# Designing an antibody Fv against a DUF2470 protein

A surface that mixes charged side chains with small nonpolar patches poses a chemical problem: a binder must cover the patches while offering partners to the charges it strips of water. Here that surface spans helices and strands of a DUF2470 domain-containing protein from Thiohalobacter.

Target: MSQTQTDTDFLAAEEKARMIEHMNEDHADAVLNYVHAFLGVQAATAARLLDIDRDAMSVEYHTDQGRVLGRIPFTEPLTGKAQIRPVLVEMAKVARQRLGLAVPAPH

Starting Fv: VH: QVQLQESGAEVMKPGASVKISCKATGYKFKGFFMEWMKQRPGGGLEYIGEIVVKVGKGYYNEKFKGKATFTADTSSNTAYMQLSSLTSEDSAVYYCARYSTRLDYWGQGTTLTVSS VL: DIELTQSPATLSVTPGDSVSLSCRASQSLSHYVHWYQQKSHEPPRLLIKYASVLESGIPSRFSGSGSGTDFTLSINSVETEDFGMYFCGQSVGKPTTFGGGTKLEIK

Computed backbone of the complex, before any changes:
């Protein structure tokens, strides 16, 4: 898919690769939560971050049928690399809130 | 210090089964998938399938369904591939490789020879 | 299955030559192509990830480029330890697939 900007304009390819690797190595559960909460695919059993661009994250997830690709838009386009971590942290919180409302008993 | 150590070479007769191990060290074993590949002499790499280690579920290339079975033991950080009903076409080197979106670390390979 | 076609099948070169290896995908892969080196009697080793990002510990004479369907691995000034097989691979489609390989051999 063509982008309006190159990866070097927003985030250098090496820096993007390190960020993706960090998320998948240390925060894979958060990536799965994004799939459950934002794509609504409750049957997903595992997920990996593939890519981040200004507008969205690209994910792969596993269901009983194998790997599926998905795209999770950000609420607003990212303005630069410093914004990525705060946005991912906020998305992790929102995902947990949605899943907690779907899982725990009511108050 | 990621390392994948596979079990040693095997010489098997047709019709037998073999179980190849892949012991992982240096990383969070449950945090990654493990993929398995076949390489015949002089041939390219062929994907057999993968195991999602965290949940213990295998996904197989259609060509290898019924031939290969994946398991994992998270207490020993070891992945396994069993190959059943061996034929001479199963003679190859078999690799495990760690998957996160690409295959960044590979085992040293297990040579399987199936002959009468 | 996503087919990866590598060319040439064999490159015969003298140490010090510069070379380029081609990998063409049957479907667009964006930048999600990886390059592996396999020396005789050794397992494959990841060289280049995400089309253009050099894996840690790989000499800078290796580089990768391309996106979409056309990808190139370049070796600037081939050294004697570089002889062996080179594979491109993708894991975003199912199943994971590899090119048929390019053999880099001494002239």
């Amino acid at each position: 898919m063509s982008q309006t900007q190159t990866d070097t304009d927003f985030l250098a390819a090496e820096e993007k690769a390190r960020m993706i690797e960090h998320m998948n190595e240390d925060h894979a559960d958060a990536v799965l939560n994004y799939v459950h909460a934002f794509l609504g695919v409750q049957a997903a059993t595992a997920a990996r971050l593939l890519d981040i661009d200004r507008d969205a994250m690209s994910v792969e997830y596993h269901t009983d049928q194998g790997r599926v690709l998905g795209r999770i838009p950000f609420t607003e386009p990212l303005t630069g690399k410093a914004q990525i971590r705060p946005v991912l942290v906020e998305m992790a919180k929102v995902a947990r809130q949605r899943l907690g409302l779907a899982v725990p008993a009511p108050h | 210090q990621v390392q994948l150590q596979e079990s040693g070479a095997e010489v098997m007769k047709p019709g037998a089964s073999v179980k190849i191990s892949c012991k992982a060290t240096g990383y969070k074993f449950k945090g990654f998938f493990m993929e398995w590949m076949k390489q015949r002499p002089g041939g390219g790499l062929e994907y057999i399938g993968e195991i999602v280690v965290k949940v213990g579920k295998g996904y197989y290339n259609e060509k290898f369904k019924g031939k290969a079975t994946f398991t994992a033991d998270t207490s020993s950080n070891t992945a396994y591939m069993q190959l059943s009903s061996l034929t001479s076409e199963d003679s190859a080197v078999y690799y495990c490789a760690r998957y996160s979106t690409r295959l960044d670390y590979w085992g040293q390979g297990t040579t399987l020879t199936v002959s009468s | 299955d996503i087919e990866l076609t590598q060319s040439p099948a064999t490159l015969s070169v003298t140490p010090g030559d510069s070379v380029s290896l081609s990998c063409r995908a049957s479907q667009s892969l964006s930048h999600y192509v990886h390059w592996y080196q396999q020396k005789s009697h050794e397992p494959p080793r990841l060289l280049i990830k995400y089309a253009s990002v050099l894996e840690s510990g790989i000499p800078s004479r290796f580089s990768g480029s391309g996106s979409g369907t056309d990808f190139t691995l370049s070796i600037n000034s081939v050294e004697t330890e570089d002889f062996g097989m080179y594979f491109c691979g993708q894991s975003v489609g199912k199943p994971t697939t590899f090119g048929g390989g390019t053999k880099l051999e001494i002239k």

All structures are predicted, and every binding outcome is computed from their interfaces rather than measured. Numbering is sequential along each chain. Binder residues carry VH or VL, and unmarked residues are the target's. Each mutant is compared with the parent, the best design so far, and only improvements are carried forward.

## VH Y99G

This edit removes a CDR-H3 tyrosine whose contacts are unknown, because the starting Fv cannot be placed reliably on the target. The mutant is a poorer predicted binder. Its placement is also uncertain, so contacts offer no explanation.

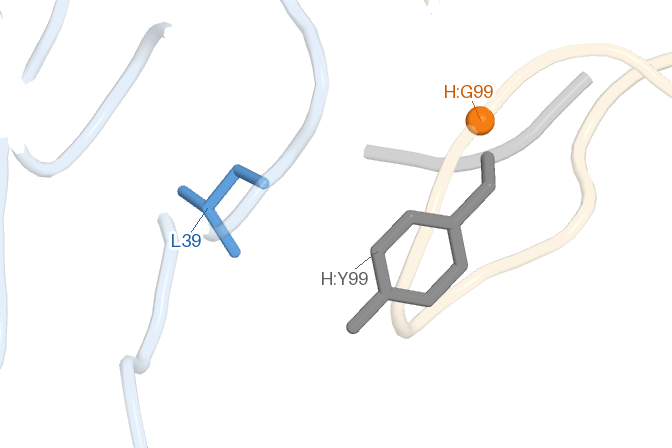
VH Y99G near Leu39, with the parent laid onto the mutant's pose, the old side chain gray, the new residue orange and target residues blue. In every panel, a dashed line is a polar contact in that particular model; only those that persist from model to model count as bonds in the text.

## VL H31R

Arginine replaces a CDR-L1 histidine whose partners are likewise unknown. Predicted affinity falls. With neither complex well defined, the cause remains open.

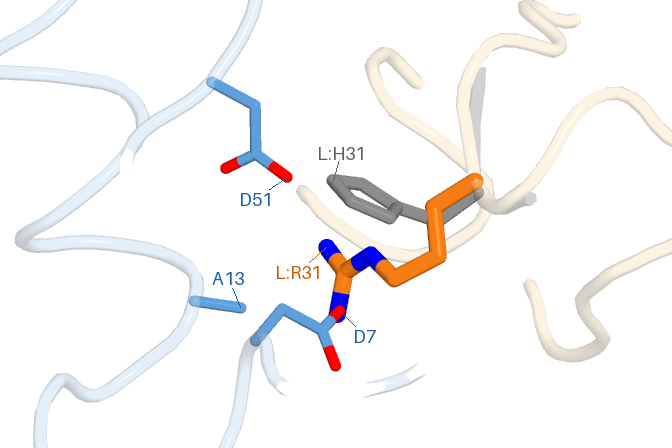
VL H31R with Asp7, Ala13 and Asp51.

## VH F33Y

VH Phe33 in CDR-H1, with no assignable contacts, gains a hydroxyl. The mutant is a far better predicted binder and becomes the parent. The complex is now well defined, with VH Tyr33 against Ala46, Arg48 and His62. A ring with a polar tip probably suits this partly polar patch.

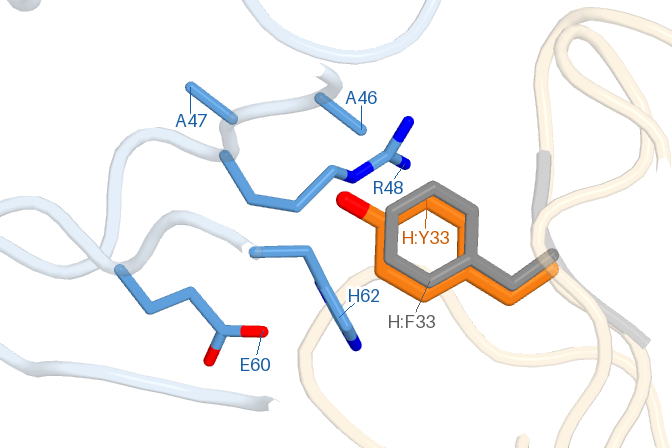
VH F33Y with Ala46, Arg48, Glu60 and His62.

## VL Y32K and V53S

VL Tyr32 lies against Leu50 and Asp51, hydrogen-bonding to the latter, while VL Val53 covers Ala13, Glu14 and Ala17. Changing them to lysine and serine is predicted to destabilize the complex greatly. No reliable binding mode remains. Lost nonpolar contact is a plausible cause, though neither edit is isolated.

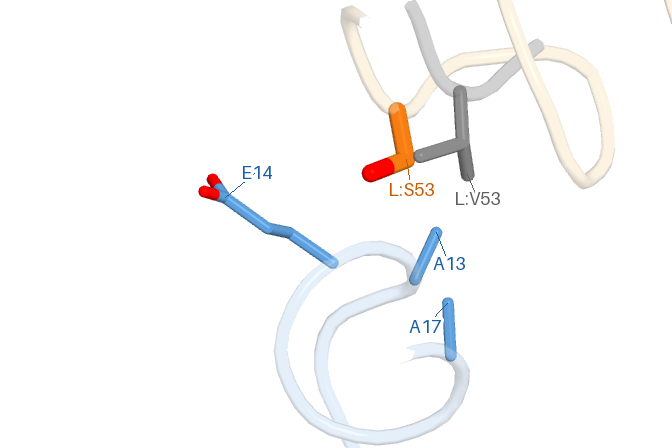
VL V53S with Ala13, Glu14 and Ala17.

## VL K49R

The framework residue VL Lys49, salt-bridged to Glu21, becomes arginine. The mutant is predicted to bind more weakly. Arginine only grazes Ala13 and Ala17, and some VH contacts shift. Keeping the charge is apparently insufficient when the side chain misses its partner.

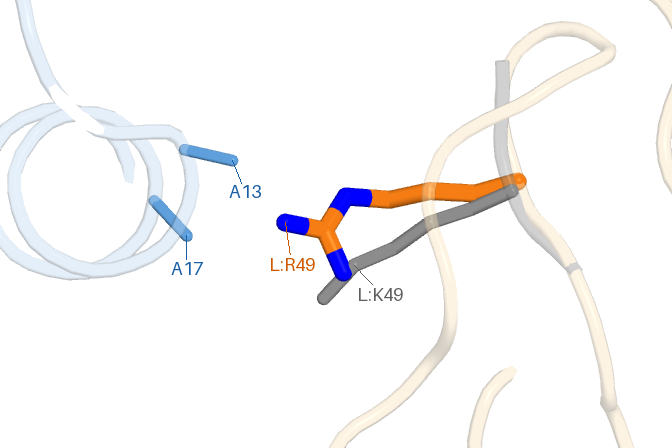
VL K49R near Ala13 and Ala17, with the parent laid onto the mutant's pose.

## VH R98K

Lysine replaces VH Arg98, a CDR-H3 residue that just brushes Glu25. The edit is predicted to be harmful. Lysine makes no lasting target contact, but losing so faint a touch explains little.

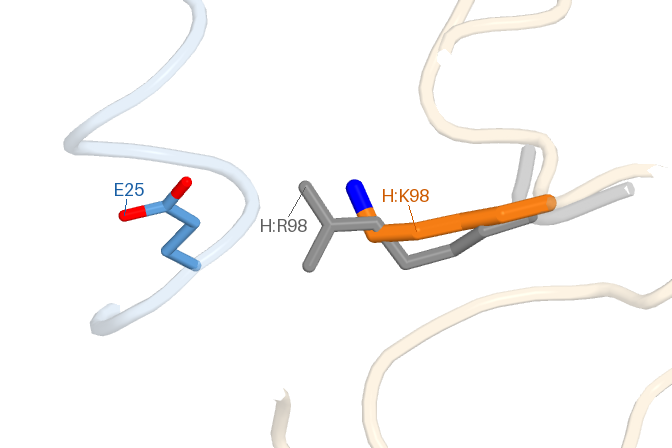
VH R98K with Glu25.

## VL V53M and V92L

Two valines grow larger: VL Val53, over Ala13, Glu14 and Ala17, and VL Val92, beside Leu50. Predicted affinity falls sharply, and the Fv no longer has a dependable placement. Crowding at either position could be responsible.

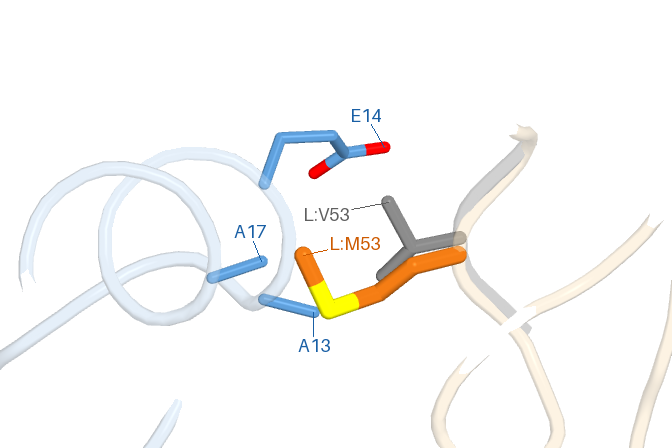
VL V53M near Ala13, Glu14 and Ala17, with the mutant laid onto the parent's pose.

## VH Y99L and VL Y32S

VH Tyr99, hydrogen-bonded to Glu60 and Arg67, becomes leucine, and VL Tyr32, on Leu50 and Asp51, becomes serine. The mutant is a far poorer predicted binder, and its position on the target is uncertain. Removing two rings that also supply hydrogen bonds probably matters, but their shares cannot be separated.

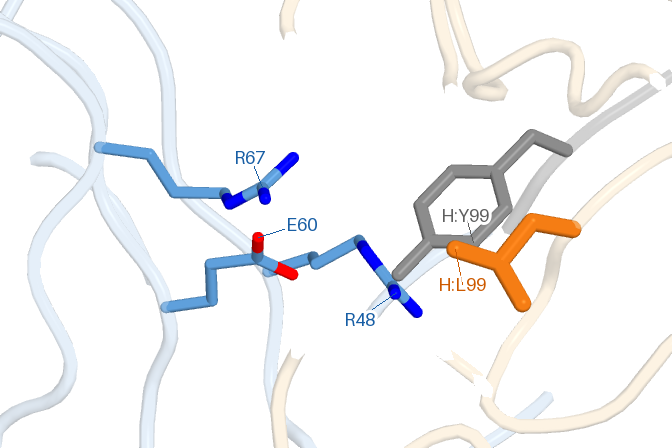
VH Y99L with Arg48, Glu60 and Arg67.

## VH G31V

Valine replaces VH Gly31 in CDR-H1, which hydrogen-bonds to Arg48 through its backbone. Predicted affinity rises greatly, and the edit is kept. VH Val31 preserves that bond and rests against Glu25, although VL Val92 leaves Leu50. The branched side chain probably covers glutamate's methylene groups: even charged residues offer nonpolar surface.

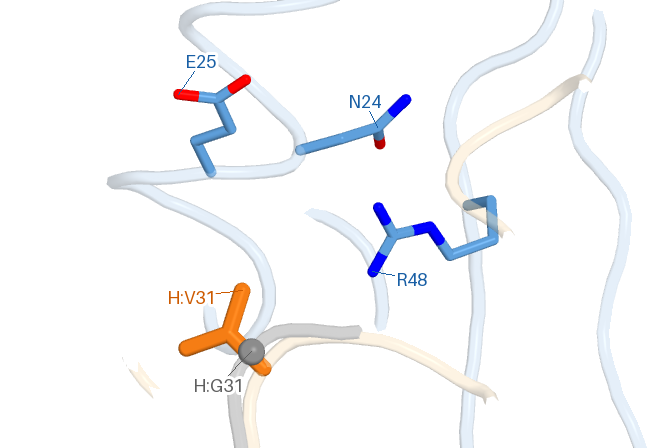
VH G31V with Asn24, Glu25 and Arg48.

## VH V31A

VH Val31, touching Glu25 and bonded to Arg48, is trimmed to alanine. The mutant is predicted to bind much more weakly. The backbone bond survives but the Glu25 contact disappears. Glycine and alanine thus both suggest that this position needs enough side chain to reach Glu25.

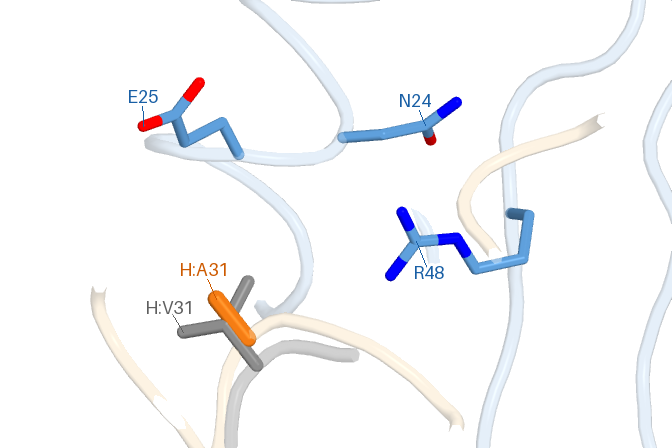
VH V31A with Asn24, Glu25 and Arg48.

## VL S91T

VL Ser91 in CDR-L3, whose backbone hydrogen-bonds to Arg67, becomes threonine. The edit is predicted to be harmless but no improvement, so the parent stays. The bond persists, and the VL Val92 backbone also engages Arg67. A main-chain contact plausibly tolerates such a small change.

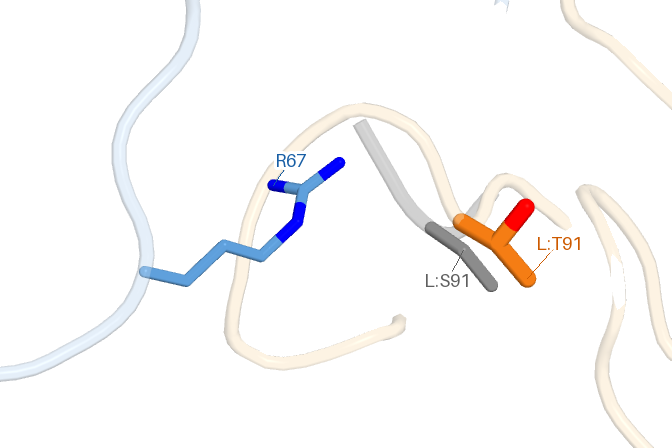
VL S91T with Arg67.

## VH Y59W

VH Tyr59 in CDR-H2 leans on His62 and Gly66 and hydrogen-bonds to the Thr63 backbone. Tryptophan here is predicted to destabilize the complex severely. It spreads from His62 through Gly66 but lacks the hydrogen bond, and VH Lys57 leaves Asp64. Broader contact apparently cannot replace a well-placed hydroxyl.

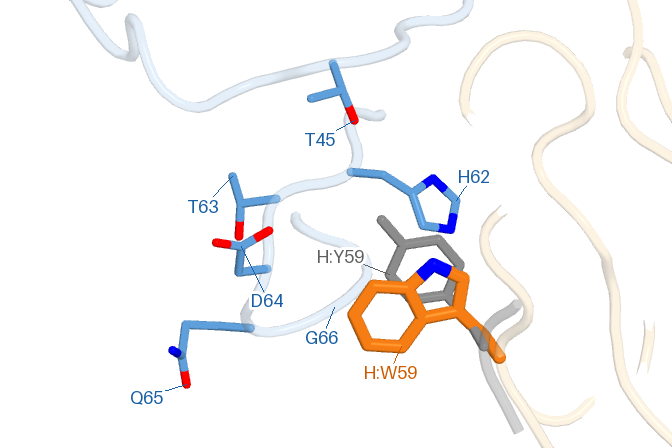
VH Y59W with Thr45 and His62 through Gly66.

## VL Y32W

Tryptophan replaces VL Tyr32, which touches and hydrogen-bonds to Asp51. Predicted affinity is about unchanged, and tyrosine stays. The indole meets Asp51 and Ser58 without that bond. Added contact, here and elsewhere, may offset the loss.

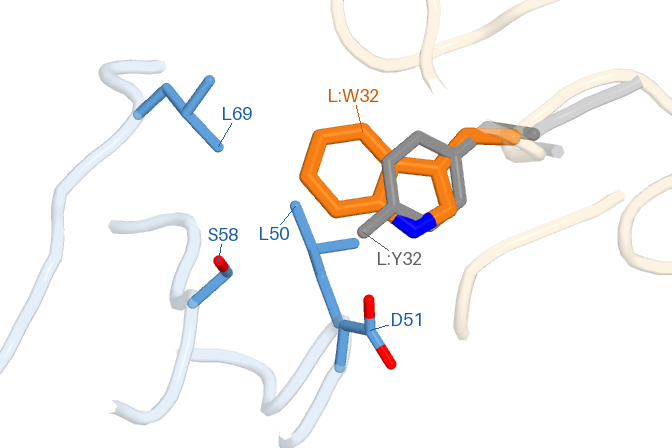
VL Y32W with Leu50, Asp51, Ser58 and Leu69.

## VH E50N and K57R

In CDR-H2, VH Glu50 hydrogen-bonds to His62 and VH Lys57 lies along Asp64. With asparagine and arginine in their places, the mutant is a much poorer predicted binder. Both contacts survive, but VH Tyr59 trades the Thr63 backbone for Thr45, which VH Val55 no longer touches. This rearrangement or the lost negative charge may contribute; neither edit can be singled out.

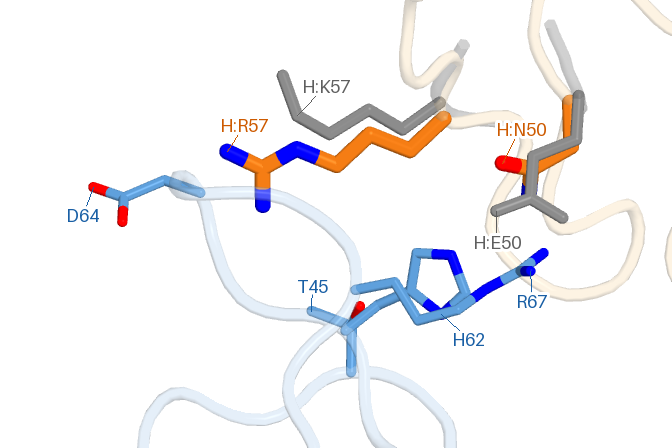
VH E50N and K57R with Thr45, His62, Asp64 and Arg67.

## VH R98H

VH Arg98, in marginal contact with Glu25, becomes histidine. The mutant is predicted to bind about as tightly and is not kept. Histidine has no consistent target partner, while VH Lys28 gains a salt bridge to Asp26. Since lysine also loses the Glu25 contact yet fares worse, indirect effects may govern this position.

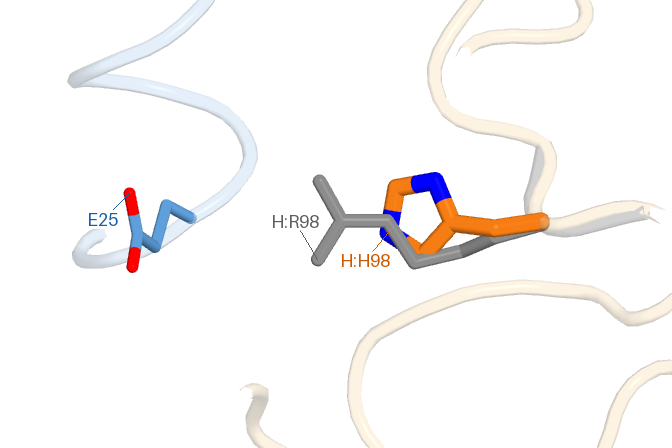
VH R98H with Glu25.

## VH F32S and Y99N

VH Phe32 rests on Glu25, and VH Tyr99 touches and hydrogen-bonds to Glu60. Replacing them with serine and asparagine is predicted to be very harmful. VH Ser32 loses steady contact, while VH Asn99 bonds to Arg48, which loses its bond to VH Val31. Either missing ring could account for the drop.

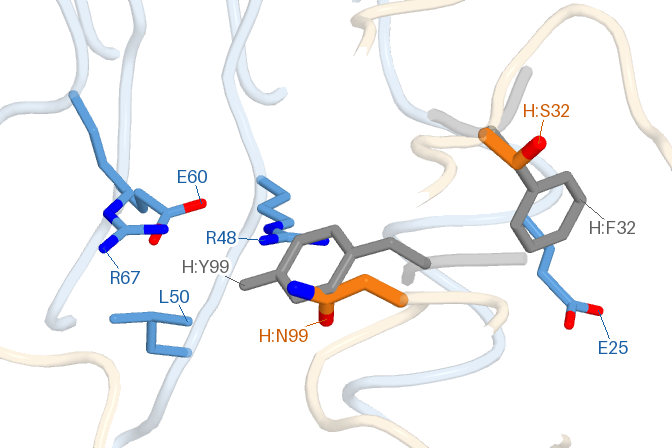
VH F32S and Y99N with Glu25, Arg48, Glu60 and Arg67.

## VH S100D and VL K94Q

VH Ser100, whose backbone bonds to Arg48, becomes aspartate. VL Lys94, which skims Gln65, Gly66 and Arg67, becomes glutamine. The mutant is predicted to bind more tightly and becomes the parent. VH Asp100 forms a salt bridge with Arg48 and a hydrogen bond with Asn24, VL Gln94 settles against Arg67, and VH Lys28 pairs with Asp26. Better charge matching near either arginine may explain the gain.

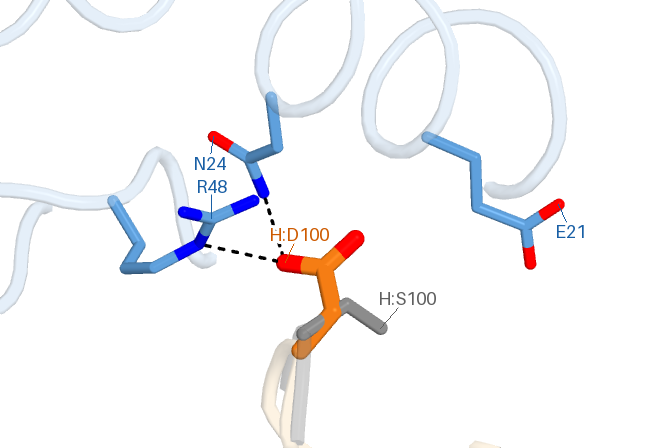
VH S100D with Glu21, Asn24 and Arg48.

## VL Y50K and S91K

Lysines replace VL Tyr50, which covers Ala17, and VL Ser91, backbone-bonded to Arg67. Predicted affinity falls. VL Lys50 hydrogen-bonds to the backbone of target Leu50, while VL Lys91 keeps its bond and lies against Arg67. That arginine loses its salt bridges to VH Glu35 and VH Glu50 and its hydrogen bond to VH Tyr99. Nearby positive charge may disturb this network, though the lost ring could also matter.

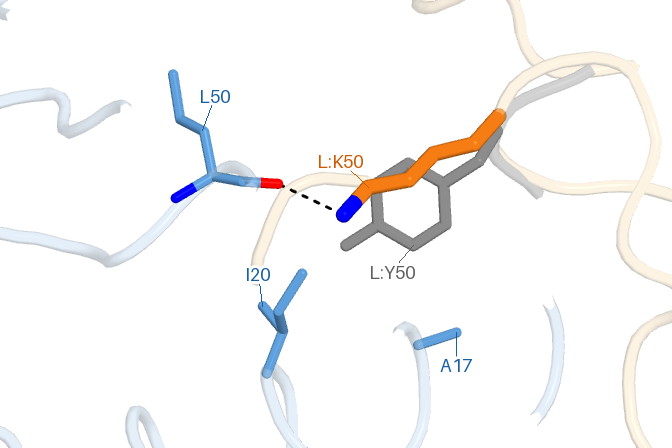
VL Y50K with Ala17, Ile20 and Leu50.

## The resulting design

The best design carries VH F33Y, G31V and S100D with VL K94Q. It is a far better predicted binder than the start, with a confidently modelled interface.

Final Fv: VH: QVQLQESGAEVMKPGASVKISCKATGYKFKVFYMEWMKQRPGGGLEYIGEIVVKVGKGYYNEKFKGKATFTADTSSNTAYMQLSSLTSEDSAVYYCARYDTRLDYWGQGTTLTVSS VL: DIELTQSPATLSVTPGDSVSLSCRASQSLSHYVHWYQQKSHEPPRLLIKYASVLESGIPSRFSGSGSGTDFTLSINSVETEDFGMYFCGQSVGQPTTFGGGTKLEIK

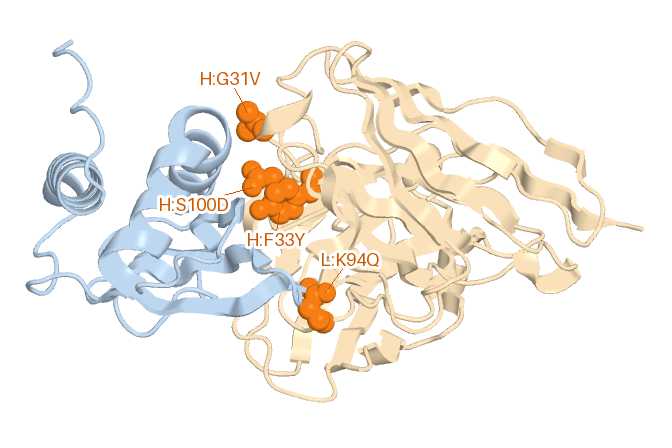
The whole final complex, with the target pale blue, the binder pale orange and side chains that differ from the start as orange spheres.

## What this target wants from a binder

The predictions favor aromatic rings with polar groups over the target's strands: tyrosine at VH 33 and VH 59 around His62, probably tyrosine at VH 99 by Glu60, and tyrosine or tryptophan at VL 32 by Asp51. At VH 31 they favor valine, which reaches Glu25.

They also favor well-placed complementary charges. VL Lys49 pairs with Glu21, and the final model sets VH Asp100 against Arg48 and VH Glu35 and VH Glu50 against Arg67, with neutral VL Gln94 alongside. Support for these acids and the glutamine comes only from modelled contacts and paired edits.

The predictions argue against shrinking VH 31, tryptophan at VH 59, and the seemingly conservative VL K49R and VH R98K. Less directly, paired edits warn against stripping interface rings, enlarging VL Val53 and VL Val92 together, and adding positive charge beside Arg67.